# Designing a minibinder for a dienelactone hydrolase domain

A binder at this site must pair with exposed strand backbone while accommodating both nonpolar side chains and nearby charges. The target is a dienelactone hydrolase domain-containing protein from Paenibacillaceae.

Target sequence: MLDDYGLIRVAEREAAYRYAVVAPQCPADLMWPDIRQSTLSILDAVIKKHAIDKGRVFLTGFSMGGNGVWDLAAKTNGIFAAAAPIAGWYNKDEAVHLTSIPIWAFHCEEDDVVPITETESMVQALTDHKGSPRFTRYQGFGHQHSVMYETYSNPALYTWFERNRIDS

Starting binder, 76 residues: MVRRYSLRYRAPDGIEIRIPVIFIKDLPPGEAPPITEFLDPDWLVIFFPLDSDIDAEELLEEFVAELTKVFEPVEE

Predicted starting complex, target first:
Amino acid sequence: MLDDYGLIRVAEREAAYRYAVVAPQCPADLMWPDIRQSTLSILDAVIKKHAIDKGRVFLTGFSMGGNGVWDLAAKTNGIFAAAAPIAGWYNKDEAVHLTSIPIWAFHCEEDDVVPITETESMVQALTDHKGSPRFTRYQGFGHQHSVMYETYSNPALYTWFERNRIDS
Amino acid sequence: MVRRYSLRYRAPDGIEIRIPVIFIKDLPPGEAPPITEFLDPDWLVIFFPLDSDIDAEELLEEFVAELTKVFEPVEE
Repeated sequence: MLDDYGLIRVAEREAAYRYAVVAPQCPADLMWPDIRQSTLSILDAVIKKHAIDKGRVFLTGFSMGGNGVWDLAAKTNGIFAAAAPIAGWYNKDEAVHLTSIPIWAFHCEEDDVVPITETESMVQALTDHKGSPRFTRYQGFGHQHSVMYETYSNPALYTWFERNRIDS
Repeated sequence: MVRRYSLRYRAPDGIEIRIPVIFIKDLPPGEAPPITEFLDPDWLVIFFPLDSDIDAEELLEEFVAELTKVFEPVEE
């Protein structure tokens, strides 16, 4: 059968929504660890639905959001298939809780707000605990939104996320 | 190309949290989702693909129903 409806159905499917982003905002005078329980409740509500592949939940964030990435990934077990903290910081003693999660960290060399040594310490600690983190160092941006835009605009990030999905 | 919603809730401890939810259509190969056009830079971003049969409005209603079990909706 020449499938005029098949062609129409294919076109309609190609217009369907393929991605969701849920981006809770940390209140101005708090930090992500202060609202961890609320953040976990939001995550649970989102991934509870049958339509969400729990092996394909990805986490990213910039600056304070990057700290949130480290914290939430370290305090969860098996929820995130991969995480990408950008210009963040965290307590390197927590790296032992992150070794089973694929990490791709990003930071600018010239960052004078959050020193790159914050990410370097986390990457080193992960490596010391036999993790396999990736680390991209930018030059020329500083602690600027252009670091986030450069990272999020790179298709390689999303290819990497999908490569690390948890197969069940 | 995208649908954006902004949910606002009060947690049991009194903290108010705004939760943008964004649905993004599939893109040509080699293109990145336009996430930065819709987010403030300091947000934590939970990102996941959807099944091709998912009705975005129906999924959002289910998210709201689950969130309302734990959080109190806040009017603007």

All structures and binding outcomes here are computed, and none has been measured. The binder's second and third strands pair with target strands, the loop between them reaches the target's Trp32 and Gly65, and a binder helix lies against a target helix. Substitutions are always in the binder. Each mutant is built on, and compared with, the best design so far, called the template.

## 1. Leu50 to Ile, Glu62 to Gly

Predicted binding is essentially unchanged. Just past the third strand, Ile50 keeps leucine's packing against target residues Tyr17 through Ala20 and its backbone hydrogen bond to Arg18. In the helix, Gly62 gives up most contact with the target's Lys49, apparently at little cost. The starting design remains the template.

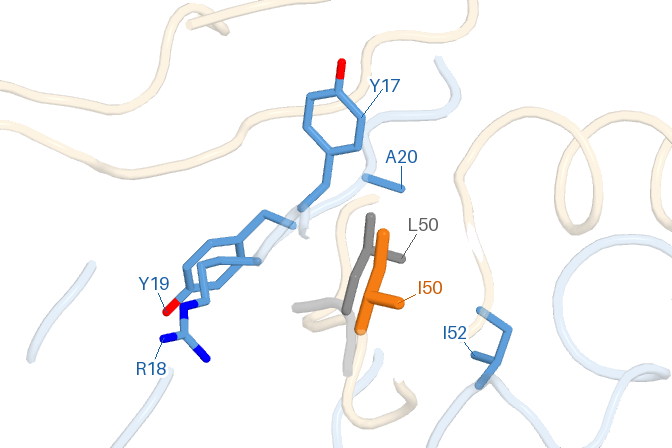
Leu50 to Ile beside target Tyr17 through Ala20, with the old side chain gray, the new one orange and target residues blue. In every panel, a dashed line is a polar contact in that particular model; some don't hold up in repeat predictions, and the text doesn't count them.

## 2. Leu50 to Lys, Phe71 to Met

This mutant is predicted to bind far more weakly. Lys50 retains the old contacts, but Met71, beyond the helix, loses phenylalanine's hold on the target's Ser38, Ser41 and Ile42, and the binder shifts. Losing that aromatic cover may be responsible, although the new charge could contribute.

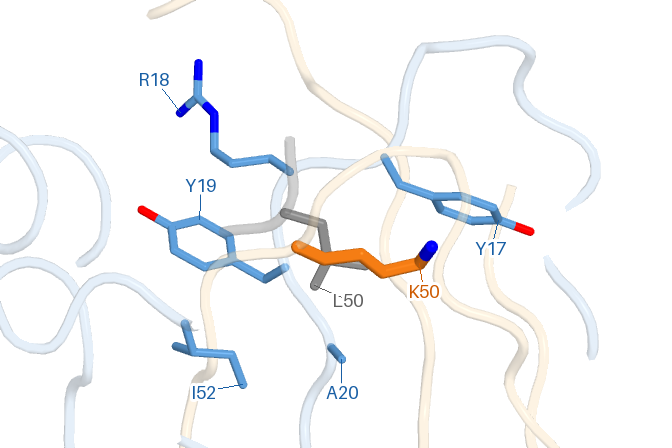
Leu50 to Lys, with target Tyr17, Arg18, Tyr19 and Ala20.

## 3. Leu44 to Glu, Glu66 to Leu

The modelled interaction gets much weaker. Loop residue Leu44 occupies a nonpolar pocket formed by the target's Trp32, Leu59, Gly68 and Val69. Glu44 instead hydrogen-bonds to target Gln25, plausibly because burying a carboxylate is costly. In the helix, Leu66 forfeits salt bridges to target Lys48 and Lys49. The binder moves, and either substitution could be the cause.

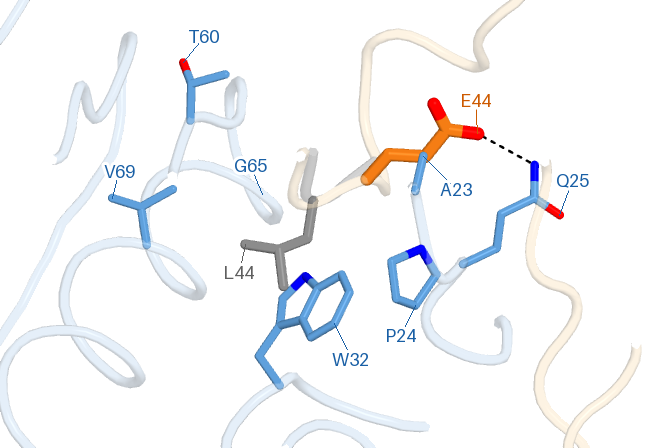
Leu44 to Glu, with target Gln25, Trp32 and Val69.

## 4. Val21 to Ala, Leu67 to Ala

Predicted affinity decreases sharply. Val21 in the second strand rests on the target's Val22, and Leu67 in the helix on its Ile42 and Ala45. Both alanines hardly reach the target, suggesting that methyl groups are too short to cover this hydrophobic surface.

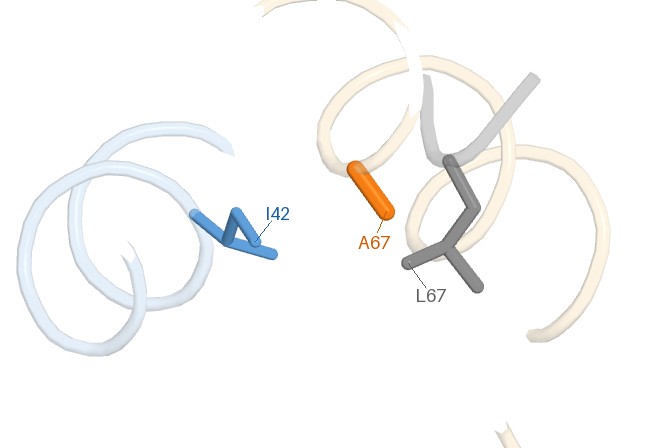
Leu67 to Ala near target Ile42, with the old binder laid onto the new pose.

## 5. Ile22 to Thr, Ile24 to Leu

Predicted affinity stays about level. These second-strand positions keep their backbone hydrogen bonds, 22 to the target's Val21 and 24 to its Arg18 and Tyr19, while Leu24 adds packing on Tyr19. Strand pairing uses main-chain atoms, which probably explains the tolerance. The template is kept.

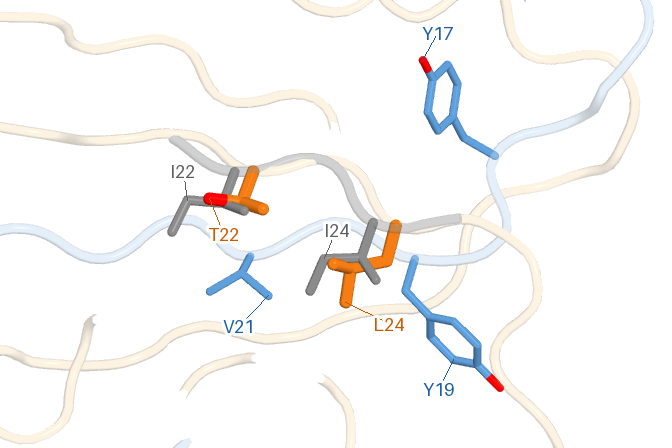
Ile22 to Thr and Ile24 to Leu, with target Tyr17, Tyr19 and Val21.

## 6. Leu44 to Val, Phe48 to Ile

The modelled interaction is about as strong as before. Val44 stays in the pocket, against the target's Trp32, Leu59 and Leu72. In the third strand, Ile48 keeps its backbone bond to target Ala20 and touches Ile52, but loses phenylalanine's wider packing. Smaller hydrophobic residues seem acceptable here, though neither is adopted.

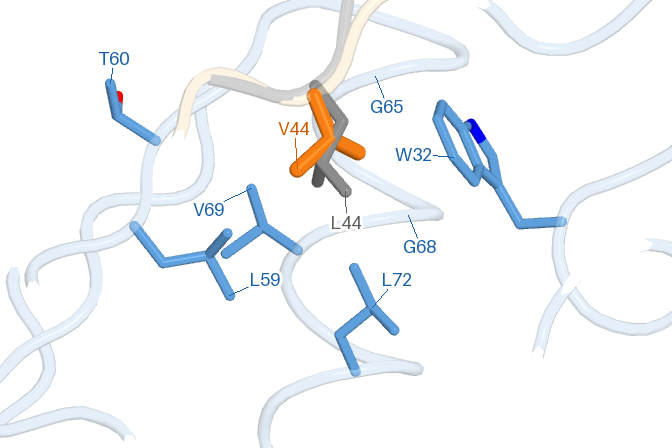
Leu44 to Val, with target Trp32, Leu59 and Leu72.

## 7. Leu44 to Phe, Leu67 to Phe

These substitutions are predicted to destabilize the complex. Phe44 remains in the pocket and reaches the target's Thr39 and Leu72, while Phe67 adds target Val46 to its neighbours. The contacts do not explain the loss, though one or both rings may fit awkwardly.

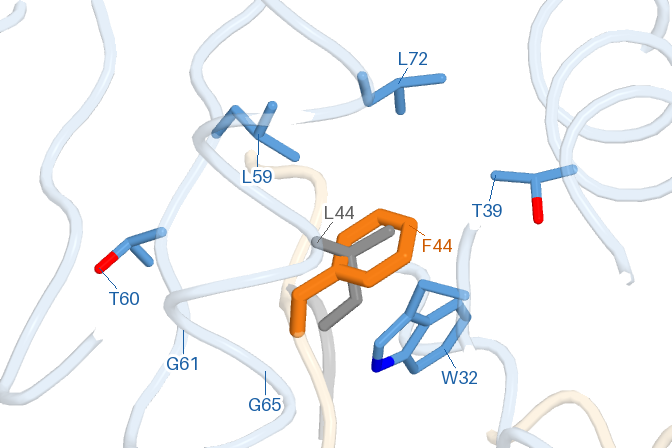
Leu44 to Phe, with target Trp32, Thr39, Leu59 and Leu72.

## 8. Asp42 to Glu, Ser52 to Asn

There is no appreciable change in predicted binding. Both sit in loops. Glu42 preserves the backbone bond to the target's Gly65, and position 52 only grazes the target with either side chain. The starting design is still the template.

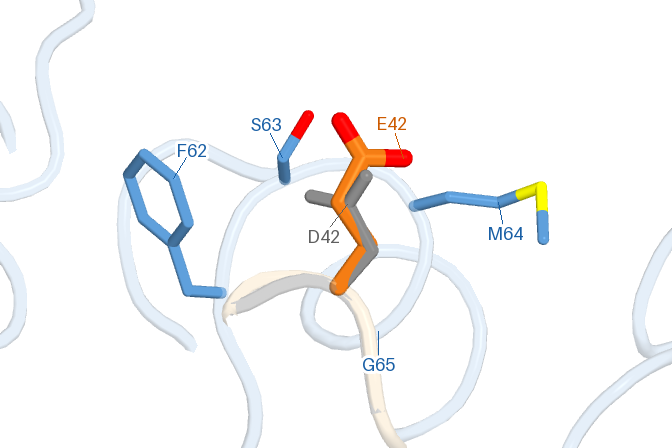
Asp42 to Glu, with target Phe62 through Gly65.

## 9. Ile46 to Phe, Phe48 to Leu

Predicted affinity increases. Ile46, in the third strand, touches the target's Val22 and Leu43; Phe46 also reaches its Pro24, Leu59, Leu72 and Phe80. Leu48 still packs against target Ala20, Ile52 and Val57. The new ring probably fills spare hydrophobic space, although its effect is not separated from that of Leu48. This mutant becomes the template.

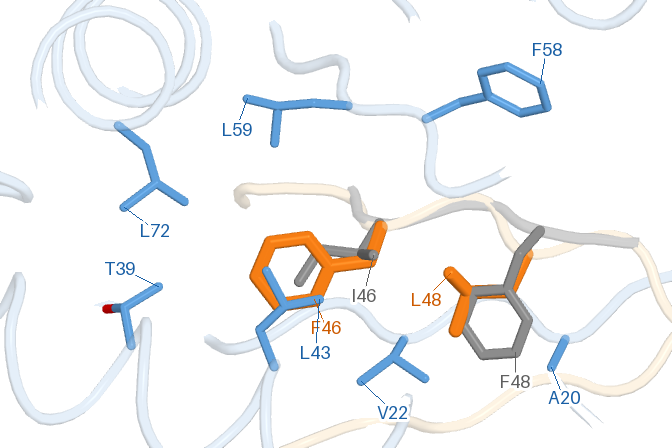
Ile46 to Phe and Phe48 to Leu, with target Ala20, Val22, Leu43, Leu59 and Leu72.

## 10. Lys25 to Arg, Leu67 to Asn

Predicted binding is reduced. Lys25, ending the second strand, lies along the target's Ala15, Ala16 and Tyr17, a fit that arginine largely loses despite its equal charge. Polar Asn67 loses target Ile42 and scarcely meets Ala45. Either loss of packing could matter.

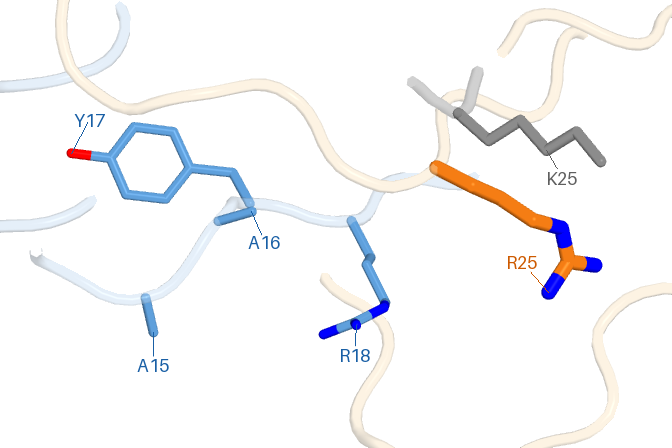
Lys25 to Arg, with target Ala15 through Arg18.

## 11. Ile19 to Phe, Lys25 to Gln

The pair is predicted to bind more weakly. In the second strand, Phe19 keeps the target's Ile42 and adds its Val22 and Pro24, while Gln25 loses lysine's packing. Both replacements of Lys25 accompany a predicted decline, which implicates that position, but neither is tested alone.

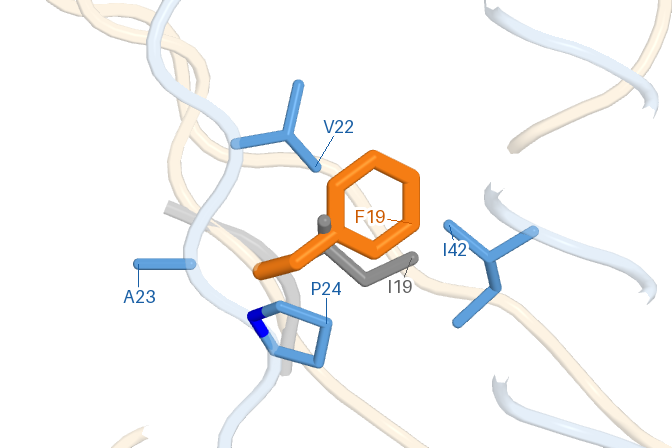
Ile19 to Phe, with target Val22, Pro24 and Ile42.

## 12. Pro20 to Gln, Phe47 to Val

The modelled interaction gets stronger. Gln20 keeps the second strand's backbone bond to the target's Ala23. Val47, in the third strand, retains target Tyr19, Phe58 and Tyr158 but releases Val21 and Phe161. Side-chain contacts offer no clear explanation; removing proline and adding β-branched valine may both favor regular strands. Both substitutions enter the template.

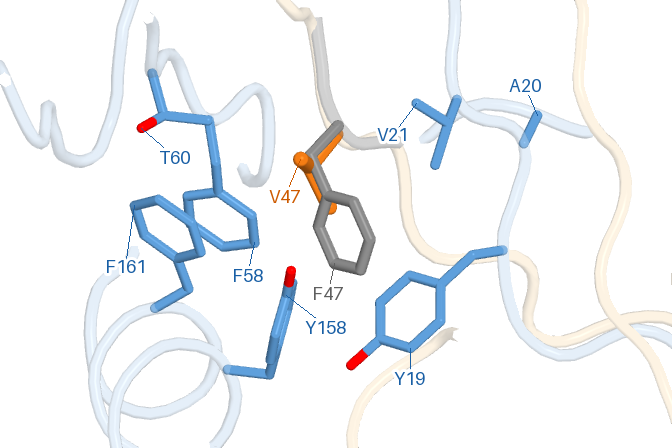
Phe47 to Val, with target Tyr19, Val21, Phe58, Tyr158 and Phe161.

## 13. Trp43 to Asp, Pro49 to Arg

This mutant is predicted to bind more tightly. In the loop, Asp43 keeps only the target's Ala23 among tryptophan's partners. At the end of the third strand, Arg49 forms backbone bonds to target Asp53 and Arg56 and a salt bridge to Glu162, despite Arg56's like charge. Unlike proline, arginine can donate a backbone hydrogen bond, which may help account for the gain. The pair is carried forward.

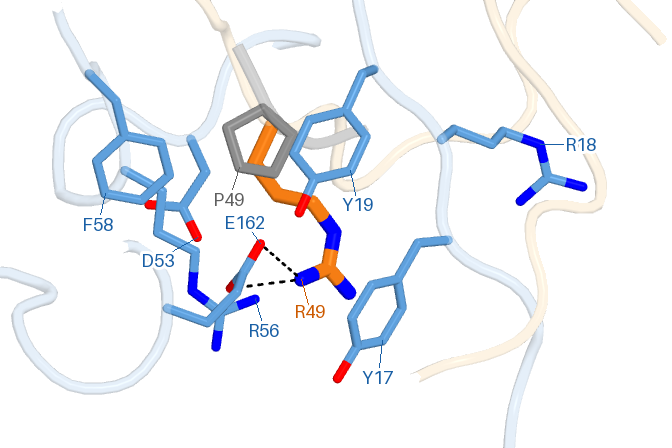
Pro49 to Arg, with target Tyr19, Asp53, Arg56 and Glu162.

## 14. Val45 to Arg, Arg49 to Glu

Predicted affinity decreases. Arg45 keeps the third strand's backbone bond to the target's Thr60 but brings a charge against its Val21 and Tyr152. Glu49 gains a salt bridge to target Arg18, yet loses the backbone bond to Asp53 and faces Glu162 with a like charge. Either charge may be poorly placed, and the template stands.

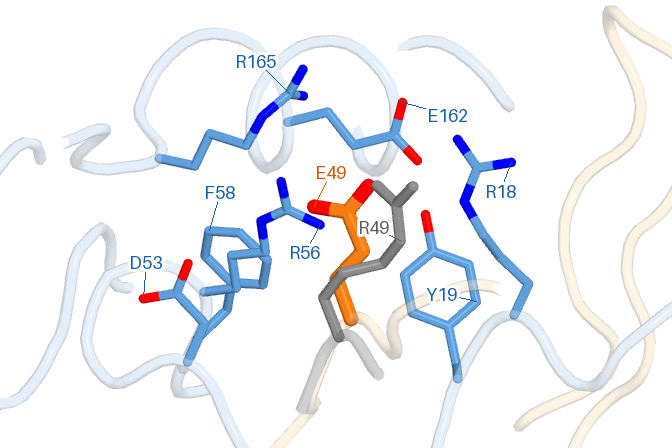
Arg49 to Glu, with target Arg18, Asp53, Arg56 and Glu162.

## 15. Glu31 to Val, Ser52 to Thr

Predicted binding holds roughly steady. Glu31 only brushes the target's Pro155, and Val31 finds no lasting partner. Thr52 loosens serine's contact with target Ala51. These loop positions seem peripheral, and neither substitution is retained.

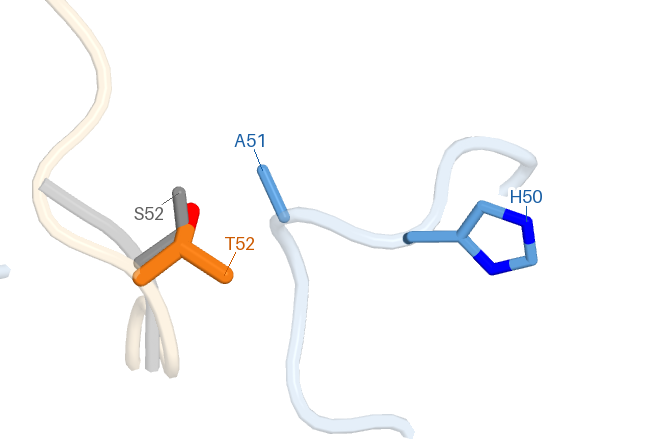
Ser52 to Thr, with target His50 and Ala51.

## 16. Leu27 to Val, Pro29 to Thr

The complex is predicted to be about equally stable. In the loop after the second strand, Val27 keeps the backbone bond to the target's Tyr17 but loses its Tyr19. Thr29 trades some of proline's packing for hydrogen bonds to the backbone of target Glu14 and Ala15. Gains and losses may cancel, and the template stays.

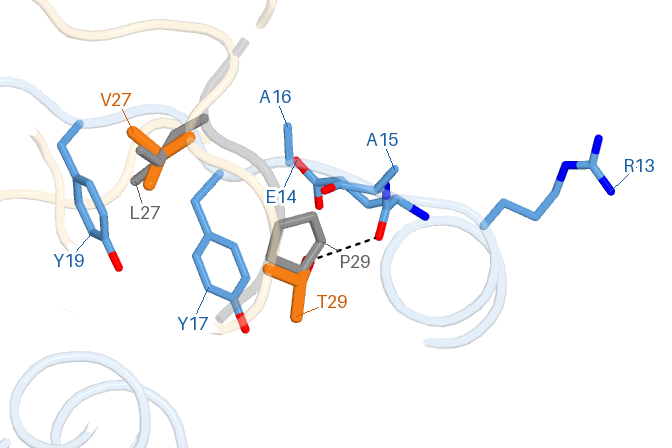
Leu27 to Val and Pro29 to Thr, with target Glu14, Ala15, Tyr17 and Tyr19.

## What the target asks of a binder

Mutant 13 is the best design overall, carrying Gln20, Asp43, Phe46, Val47, Leu48 and Arg49. Its modelled interface is confident, and it is predicted to bind far more tightly than the starting design.

Final binder: MVRRYSLRYRAPDGIEIRIQVIFIKDLPPGEAPPITEFLDPDDLVFVLRLDSDIDAEELLEEFVAELTKVFEPVEE

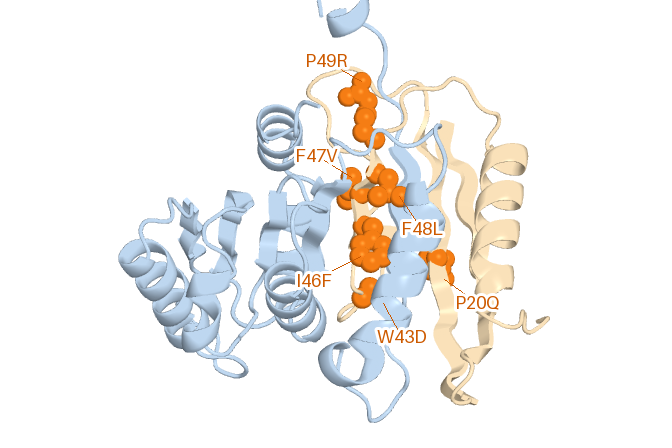
The final complex, with the target pale blue, the binder pale orange and side chains that differ from the start as orange spheres.

The predictions favor two binder strands paired with the target's backbone, with non-proline residues at binder positions 20 and 49. They favor a hydrophobic centre: leucine or valine at 44, phenylalanine at 46, valine at 45 and 47, and leucine at 48. Binder Leu67 and Phe71 cover the target helix around Ile42. At the edges, the favored design keeps Lys25 beside target Arg18, Arg49 near target Glu162, and Glu66 against target Lys48 and Lys49.

Because substitutions come in pairs, individual assignments remain inferences. The predictions argue against charges at binder positions 44 and 45, an acid at 49, replacing Lys25 or Phe71, and making Leu67 smaller, polar or aromatic. Extra contacts alone do not ensure tighter predicted binding.